Q: The target is a bacterial putative thioesterase family protein.

Target sequence: MNQNTAMETRMMQIVFPNQVNHVGTLFGGHALEWMDMAASIAATRFTRSTVVTVASDKIEFKVPVKVGELIDLVAVVERHGKTSLTVDVKMFSEILITGERKLCTEGKFTMVAVDSDMNPIPIIGLQRP

Starting antibody Fv: VH: EVQLVQSGAEVKKPGSSVKVSCKASGGLFKKNSISWVRQAPGQGLEWMGGIFLYVDTANYAQKFQGRVTITADESTSTAYMELSSLRSEDTAVYYCARGRGFSLKADSWGQGTLVTVSS VL: NFMLTQPHSVSESPGKTVTISCTRSSGSISSRPVYWYQQRPGSAPTTVIYRNDKRPSGVPDRFSGSIDSSSNSASLTISGLKTEDEADYYCQSNGFIQSNLVFGGGTKLTVL

Computed backbone of the complex, before any changes:
């Protein structure tokens, strides 16, 4: 039985000691890199084309994430135009022992489908219903 | 060959604004990216922001968010950078640099515009 | 986001070889292309290496670029040094937004 699911891209990552600052919280640069990666995967799967990130929201990390916590990234293509699309990325953390889970941040990424010369191309791979 | 020609040097008082222009010649303007980079005396290069002209989308370094506005006028093939609430530490040479498409290679640099902020 | 760290200065004699390093603070150096710019006093920067290891037309083949994933760094190597190579050199990479440029602090090359 085929189900019509939202095109969710999920990435899970454990926070390791080399990814945190001196007080044991995840560097924001690592978090941003992972969010962009999730957005890129979601956009590539949607377009079946190479994509580039051309803009993002200002992303604030209001909830610190500690060593050993699980990061769960959920990326969904929210909308698209002729050559561009917007991907919504939510980053959750979970304390593995307790199962406590919280939304750490969210951001929207504007992506553009490009050819090998980095010129914009139409999103032709859009699927029939 | 493609060249970028910037507006002339300016002397400004603290608290005022400056708008530097960058006129591109040759090539298809809309298919470019334009970055703005400044260099304080004796210091390194500092990225301020940039614009992808194809999607008319500007991005700014966090340090300058809220003070810098980058725009372009396709009819004159000119990009603009406006920096507001000027301080003495904003004294620098301001460069524009061009890349093709969404390529991040800067293949042309403007000659630079000296902005001096003094009381 | 991340920083690119360069030595403040390097010096070497004419005819010799110098290597200028560019170390990325977080994330992989290989995740985005690295560019190298030369800036002589009083002049705008010019590109000497693009996309890690490629030379624009007109740049001598004694300029070369490389990536070392194990040290998370890029390098600019200049062989057969000439006095005209005396300049400031900047590495540059890109953040996740393609227009976002991250510059190294710059390296002053002195040719004795």
């Amino acid at each position: 039985m085929n189900q019509n699911t939202a095109m969710e891209t999920r990435m899970m990552q454990i926070v390791f000691p080399n990814q945190v600052n001196h007080v044991g919280t995840l560097f924001g640069g690592h978090a941003l890199e992972w969010m962009d990666m999730a957005a890129s995967i979601a956009a590539t799967r949607f377009t079946r084309s190479t994509v580039v990130t051309v803009a993002s929201d200002k992303i604030e990390f209001k909830v610190p994430v500690k060593v050993g916590e699980l990061i769960d990234l959920v990326a969904v293509v929210e909308r698209h135009g002729k050559t561009s699309l917007t991907v919504d990325v939510k980053m959750f953390s979970e304390i593995l022992i307790t199962g406590e889970r919280k939304l750490c941040t969210e951001g929207k990424f504007t992506m553009v489908a490009v050819d090998s010369d980095m010129n914009p191309i139409p999103i032709i791979g859009l699927q029939r219903p | 060959e493609v060249q970028l020609v910037q507006s002339g040097a300016e002397v400004k008082k603290p608290g005022s604004s400056v708008k530097v222009s960058c006129k591109a010649s040759g090539g298809l303007f809309k298919k470019n990216s334009i970055s703005w980079v400044r260099q304080a005396p004796g210091q390194g290069l500092e990225w301020m922001g940039g614009i992808f002209l194809y999607v008319d989308t500007a991005n700014y370094a966090q340090k300058f968010q809220g003070r810098v506005t980058i725009t372009a006028d396709e009819s004159t093939s000119t990009a603009y950078m406006e920096l507001s609430s000027l301080r003495s530490e904003d004294t620098a040479v301001y460069y524009c640099a061009r890349g093709r498409g969404f390529s991040l290679k800067a293949d042309s640099w403007g000659q630079g515009t000296l902005v001096t902020v003094s009381s | 986001n991340f920083m690119l760290t360069q030595p403040h200065s390097v010096s070497e004699s004419p005819g010799k070889t110098v290597t200028i390093s560019c170390t990325r603070s977080s994330g992989s150096i290989s995740s985005r292309p690295v560019y190298w710019y030369q800036q002589r006093p009083g002049s705008a920067p010019t590109t000497v290496i693009y996309r890690n290891d490629k030379r624009p037309s007109g740049v001598p083949d004694r300029f070369s670029g490389s990536i070392d994933s194990s040290s998370n760094s890029a390098s600019l190597t200049i062989s057969g040094l000439k006095t005209e190579d005396e300049a400031d050199y900047y590495c540059q990479s890109n953040g996740f937004i393609q227009s976002n440029l991250v510059f190294g602090g710059g390296t002053k090359l002195t040719v004795l």

A: Every structure and outcome here is a computed prediction, and none reflects a measured affinity.

Q: Numbering each chain sequentially, what does heavy-chain V55->L do in CDR-H2?

A: Predicted binding is essentially unchanged, so valine stays. Both side chains only graze target V54 and V112. Heavy-chain N59 loses its hydrogen bond to the target V54 backbone, and heavy-chain F102 leaves target V52, at no evident net cost.

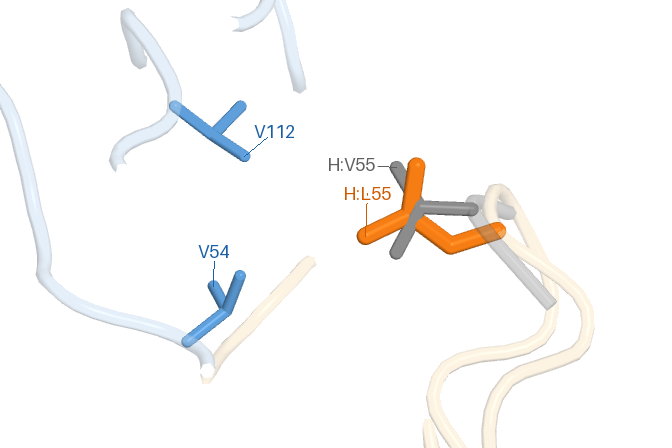
Heavy-chain V55->L beside target V54 and V112, with the old side chain gray, the new one orange and target residues blue. Only one of the repeated predictions is pictured each time, with dashes for its possible hydrogen bonds; a bond that most other predictions lack is treated as absent in the text.

Q: What about heavy-chain S103->Y in CDR-H3?

A: Predicted binding is weaker, and serine remains. It lightly brushes target M118, but the tyrosine variant cannot be placed reliably, so contacts offer no explanation.

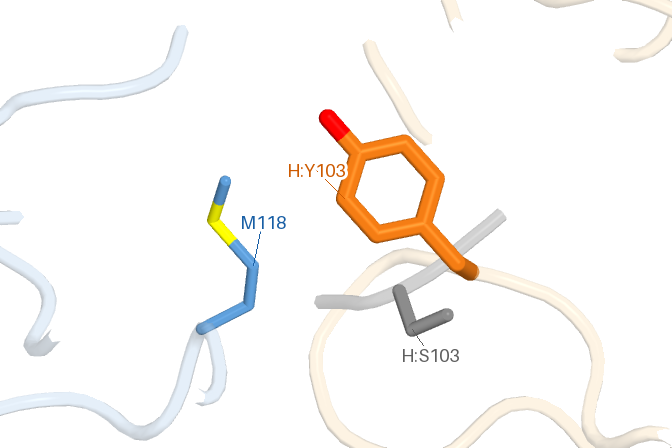
Heavy-chain S103->Y with target M118.

Q: And heavy-chain T57->I in CDR-H2?

A: This gives stronger predicted binding and becomes the incumbent. Threonine hardly reaches target V54 and A55, whereas isoleucine rests against A55. A larger, nonpolar side chain probably suits this hydrophobic stretch of strand.

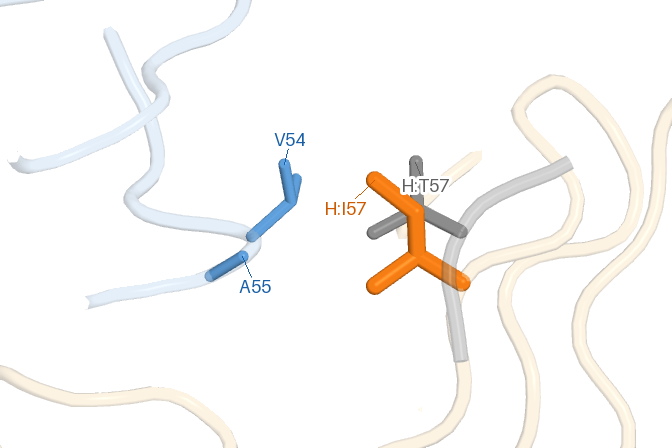
Heavy-chain T57->I with target V54 and A55.

Q: How does heavy-chain F102->L / light-chain I97->T fare, in the two CDR3 loops?

A: Binding is predicted to be stronger, and both mutations carry forward. Leucine keeps the backbone hydrogen bond with target M118 and contact with target V112 and P120, while trading target V54 for V52 and V114. Threonine lies against target D36, as isoleucine does. Heavy-chain Y54 also gains a hydrogen bond to target T83, and heavy-chain V55 settles against target V54. The overall fit may be closer, but neither mutation can be credited alone.

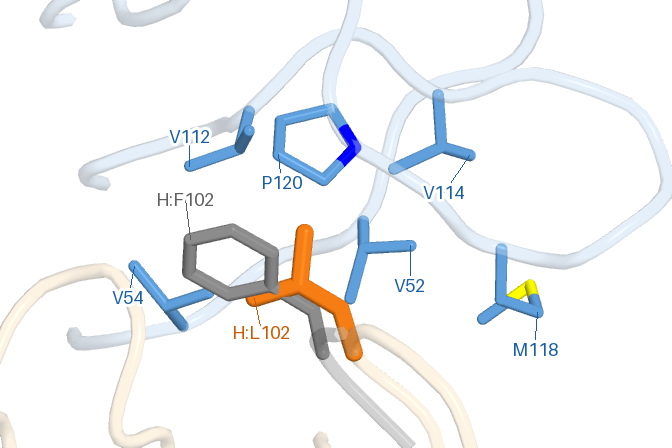
Heavy-chain F102->L with target V52, V54, V112, V114, M118 and P120.

Q: What comes of heavy-chain N59->Y / light-chain R51->K / light-chain F96->Y?

A: Predicted binding is much weaker, so the incumbent stands. Heavy-chain Y59 meets target A55 but gives up the hydrogen bond to target V54. In CDR-L2, arginine's salt bridge with target D117 and hydrogen bond to the target S116 backbone disappear, with lysine only skimming S116. Light-chain 96 keeps target D36 and exchanges M37 for L32, S56 and F109. The pose shifts, adding CDR-L3 contacts but breaking the bond from heavy-chain Y54 to target T83. The polar losses plausibly outweigh the gains.

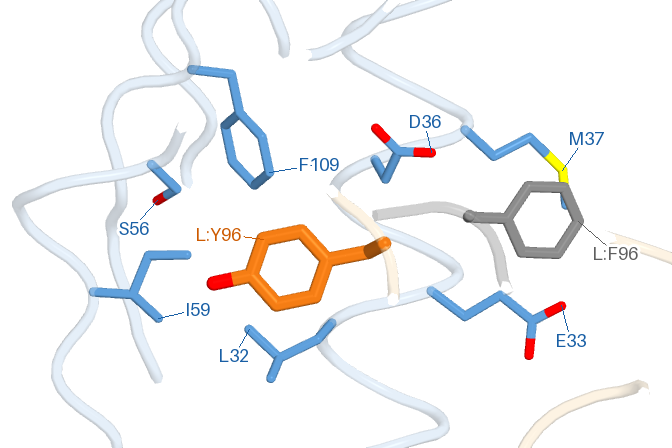
Light-chain F96->Y with target L32, D36, M37, S56 and F109.

Q: What does heavy-chain Y54->L do in CDR-H2?

A: It sharply weakens predicted binding and is dropped. Leucine still touches target P120, but tyrosine also leans on target T83 and hydrogen-bonds to it. The ring's reach and its hydroxyl probably both matter.

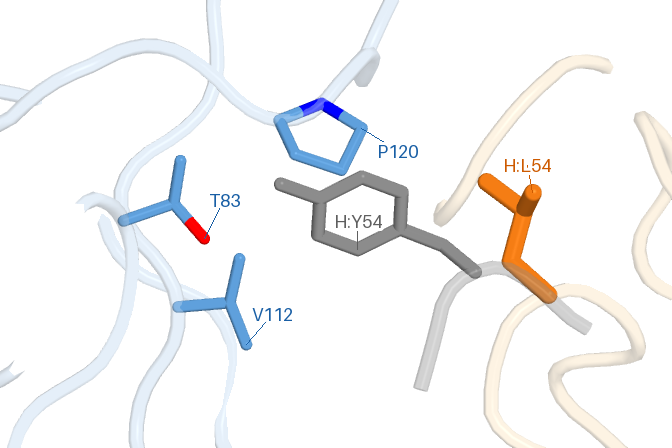
Heavy-chain Y54->L with target T83, V112 and P120.

Q: How about heavy-chain V55->F / heavy-chain L102->F / light-chain T97->I?

A: The incumbent holds, as modelled binding is far weaker. Heavy-chain F55 adds contact with target V112, heavy-chain F102 adds packing against target V54 and M118, and light-chain 97 moves from target D36 to E33. However, heavy-chain Y54 and N59 lose their hydrogen bonds, suggesting that the added bulk disturbs its neighbors.

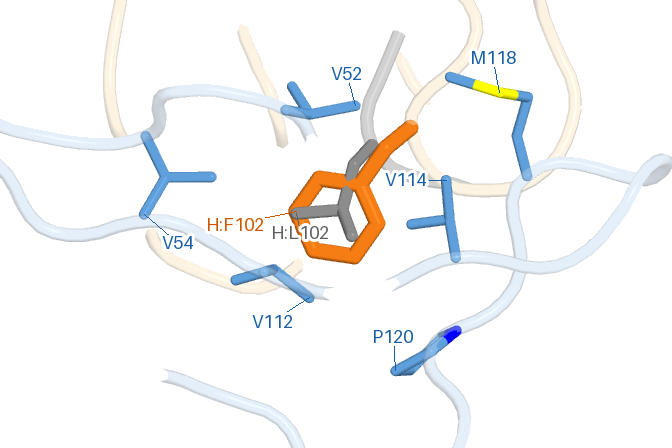
Heavy-chain L102->F with target V52, V54, V112, V114, M118 and P120.

Q: What happens in the round with heavy-chain I57->V / N59->F?

A: Predicted binding becomes much weaker, and neither mutation is kept. The shorter valine loses isoleucine's snug contact with target V54 and A55. Phenylalanine touches target V54 but cannot hydrogen-bond to its backbone as asparagine does. Light-chain T97 also leaves target D36. Any of these losses could contribute.

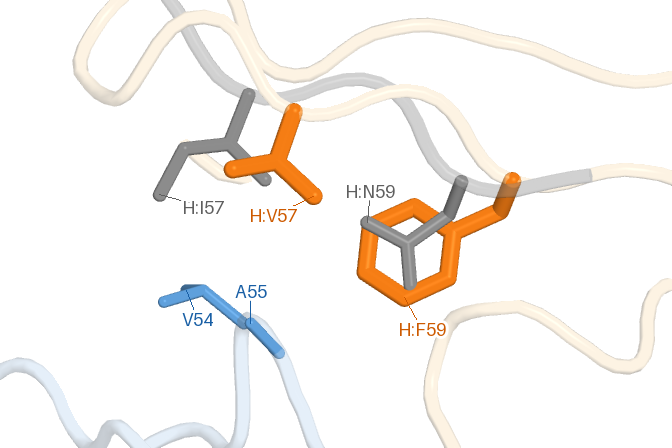
Heavy-chain I57->V / N59->F with target V54 and A55.

Q: And heavy-chain F52->M / N59->M / G101->Y?

A: This set is discarded for far weaker predicted binding. Both methionines contact target V54, but asparagine's hydrogen bond is gone. Tyrosine presses against target N119 and P120, where glycine only skirts that loop. The pose shifts: heavy-chain R100 gains a hydrogen bond to target N119, while heavy-chain Y54 loses its own and heavy-chain V55 and I57 leave target V54. Unseating CDR-H2 is a likely cause.

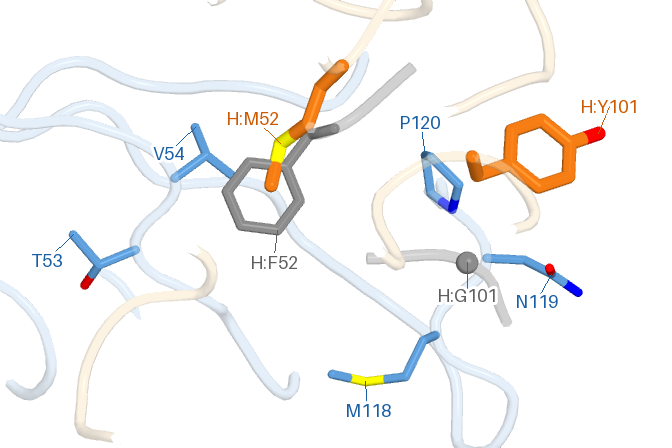
Heavy-chain F52->M / G101->Y with target T53, V54, M118, N119 and P120.

Q: What does heavy-chain R100->K do in CDR-H3?

A: Predicted binding stays about level, and the incumbent keeps arginine. Both positively charged residues sit at the fringe of target D117 and M118, so there is probably little to disturb.

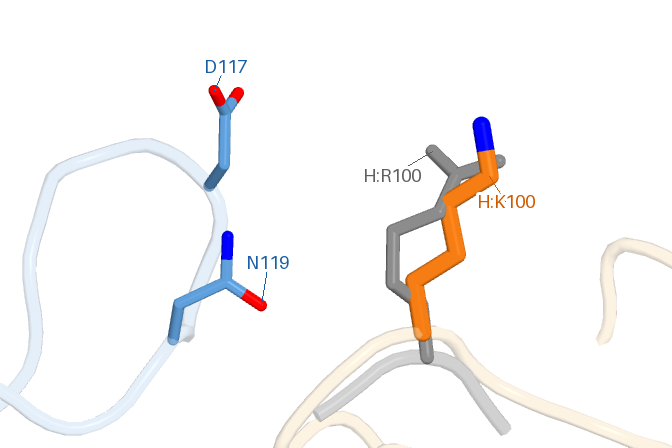
Heavy-chain R100->K with target D117 and N119.

Q: How does heavy-chain V55->Y / heavy-chain G101->S / light-chain F96->K fare?

A: Much weaker binding is predicted, so none carries forward. Heavy-chain 55 leaves target V54 for V112 and P120 and hydrogen-bonds to target T83. Serine, like glycine, scarcely meets the target. Lysine replaces contact with target D36 and M37 with a salt bridge to target E33. In the shifted pose, heavy-chain Y54 loses its bond to target T83 and its contact with P120, so the new tyrosine may be displacing a useful neighbor.

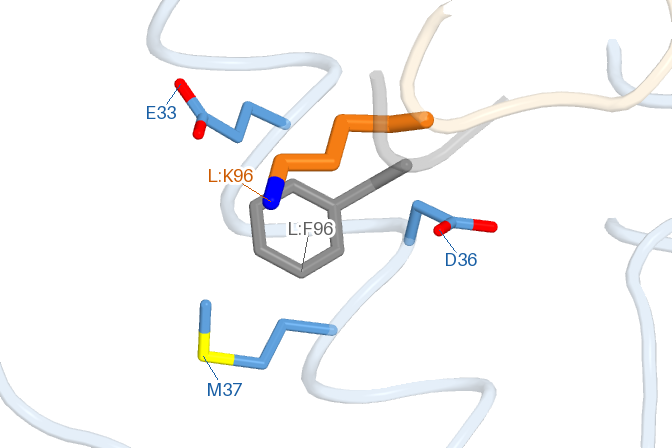
Light-chain F96->K with target E33, D36 and M37.

Q: What about heavy-chain I57->M / light-chain T97->N / light-chain Q98->L?

A: Predicted binding is far weaker, leaving the incumbent in place. The old contacts persist, while methionine adds target T110, asparagine adds target T53 and a hydrogen bond to D36, and leucine reaches target M118 as well as V52. These contacts do not explain the decline.

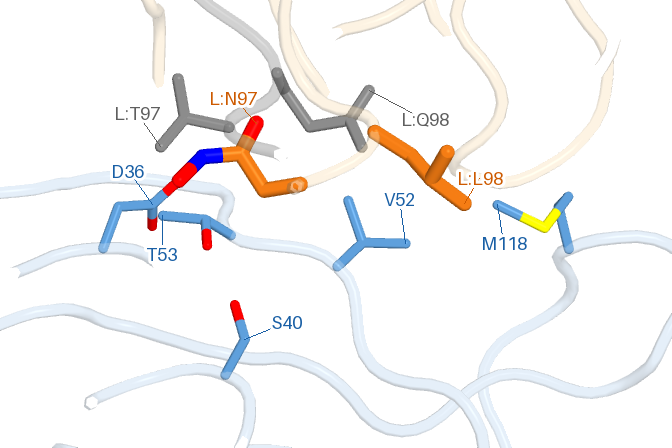
Light-chain T97->N / Q98->L with target D36, V52, T53 and M118, the old binder overlaid on the new pose.

Q: And heavy-chain L102->Q / light-chain F96->Y / light-chain Q98->H?

A: Stronger predicted binding makes this the incumbent. Glutamine retains the backbone hydrogen bond with target M118 and contact with P120, but releases target V52, V112 and V114. Light-chain 96 moves along the target helix from D36 and M37 to G29 and E33. Histidine keeps contact with target V52, and light-chain S99 now meets target V54. The contacts give no clear reason for the gain, and no mutation is isolated.

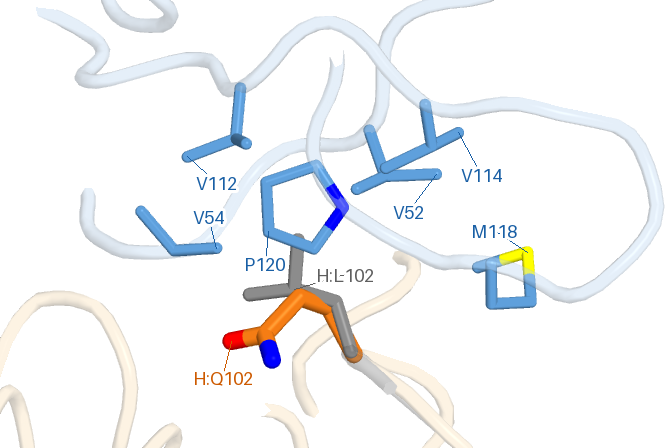
Heavy-chain L102->Q with target V52, V112, V114, M118 and P120.

Q: What does heavy-chain F52->Y do in CDR-H2?

A: It makes predicted binding much weaker, so phenylalanine stays. Either ring sits against target V54, yet light-chain R51 loses its salt bridge with target D117, and light-chain T97 and H98 leave target D36 and V52, respectively. Accommodating a hydroxyl beside this nonpolar patch may disturb the wider interface.

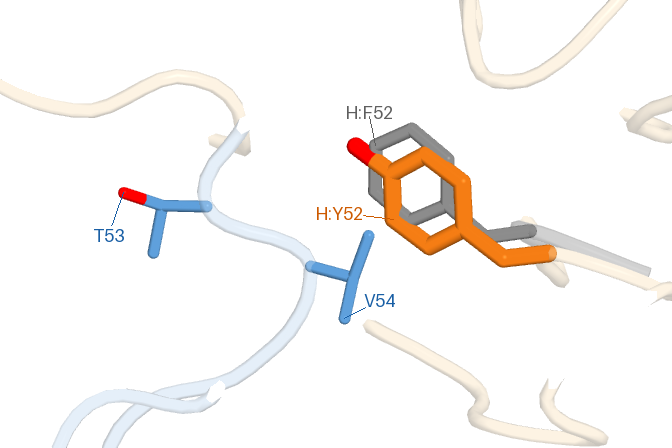
Heavy-chain F52->Y with target T53 and V54.

Q: Which design is best overall?

A: The incumbent, whose predicted binding is far stronger than the starting antibody's, with a confidently modelled interface. It carries heavy-chain T57->I / F102->Q and light-chain F96->Y / I97->T / Q98->H.

Its sequence: VH: EVQLVQSGAEVKKPGSSVKVSCKASGGLFKKNSISWVRQAPGQGLEWMGGIFLYVDIANYAQKFQGRVTITADESTSTAYMELSSLRSEDTAVYYCARGRGQSLKADSWGQGTLVTVSS VL: NFMLTQPHSVSESPGKTVTISCTRSSGSISSRPVYWYQQRPGSAPTTVIYRNDKRPSGVPDRFSGSIDSSSNSASLTISGLKTEDEADYYCQSNGYTHSNLVFGGGTKLTVL

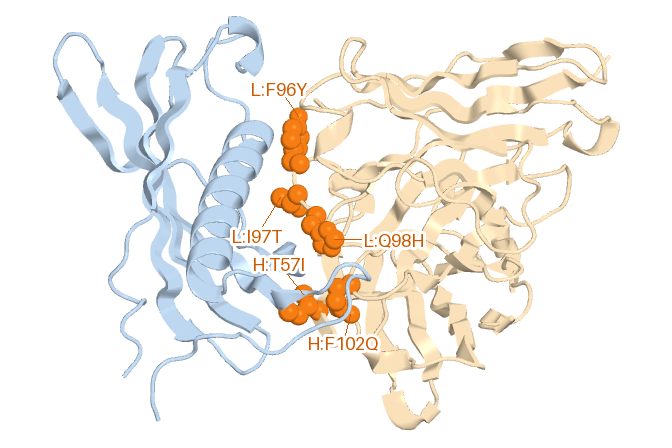
The whole final complex, with the target pale blue, the binder pale orange and side chains that differ from the start as orange spheres.

Q: What does this target want from a binder?

A: The predictions favor nonpolar side chains over target V54 and A55, supplied by heavy-chain F52, V55 and I57. Around them they favor polar anchors: heavy-chain Y54 to target T83, heavy-chain N59 to the target V54 backbone, and light-chain R32 and R51 to target D36 and D117, respectively. Of these anchors, only Y54 is tested alone.

Heavy-chain 102 holds target M118 through its backbone and need not be aromatic or even hydrophobic. Light-chain Y96, T97 and H98 cover the target helix and V52 with side chains bearing polar groups, though their support comes from combined mutations.

The predictions argue against tyrosine at heavy-chain 52 or 103 and leucine at heavy-chain 54. Less directly, they discourage replacing heavy-chain N59 or putting aromatic rings at heavy-chain 55. They favor preserving the polar anchors over simply adding contacts.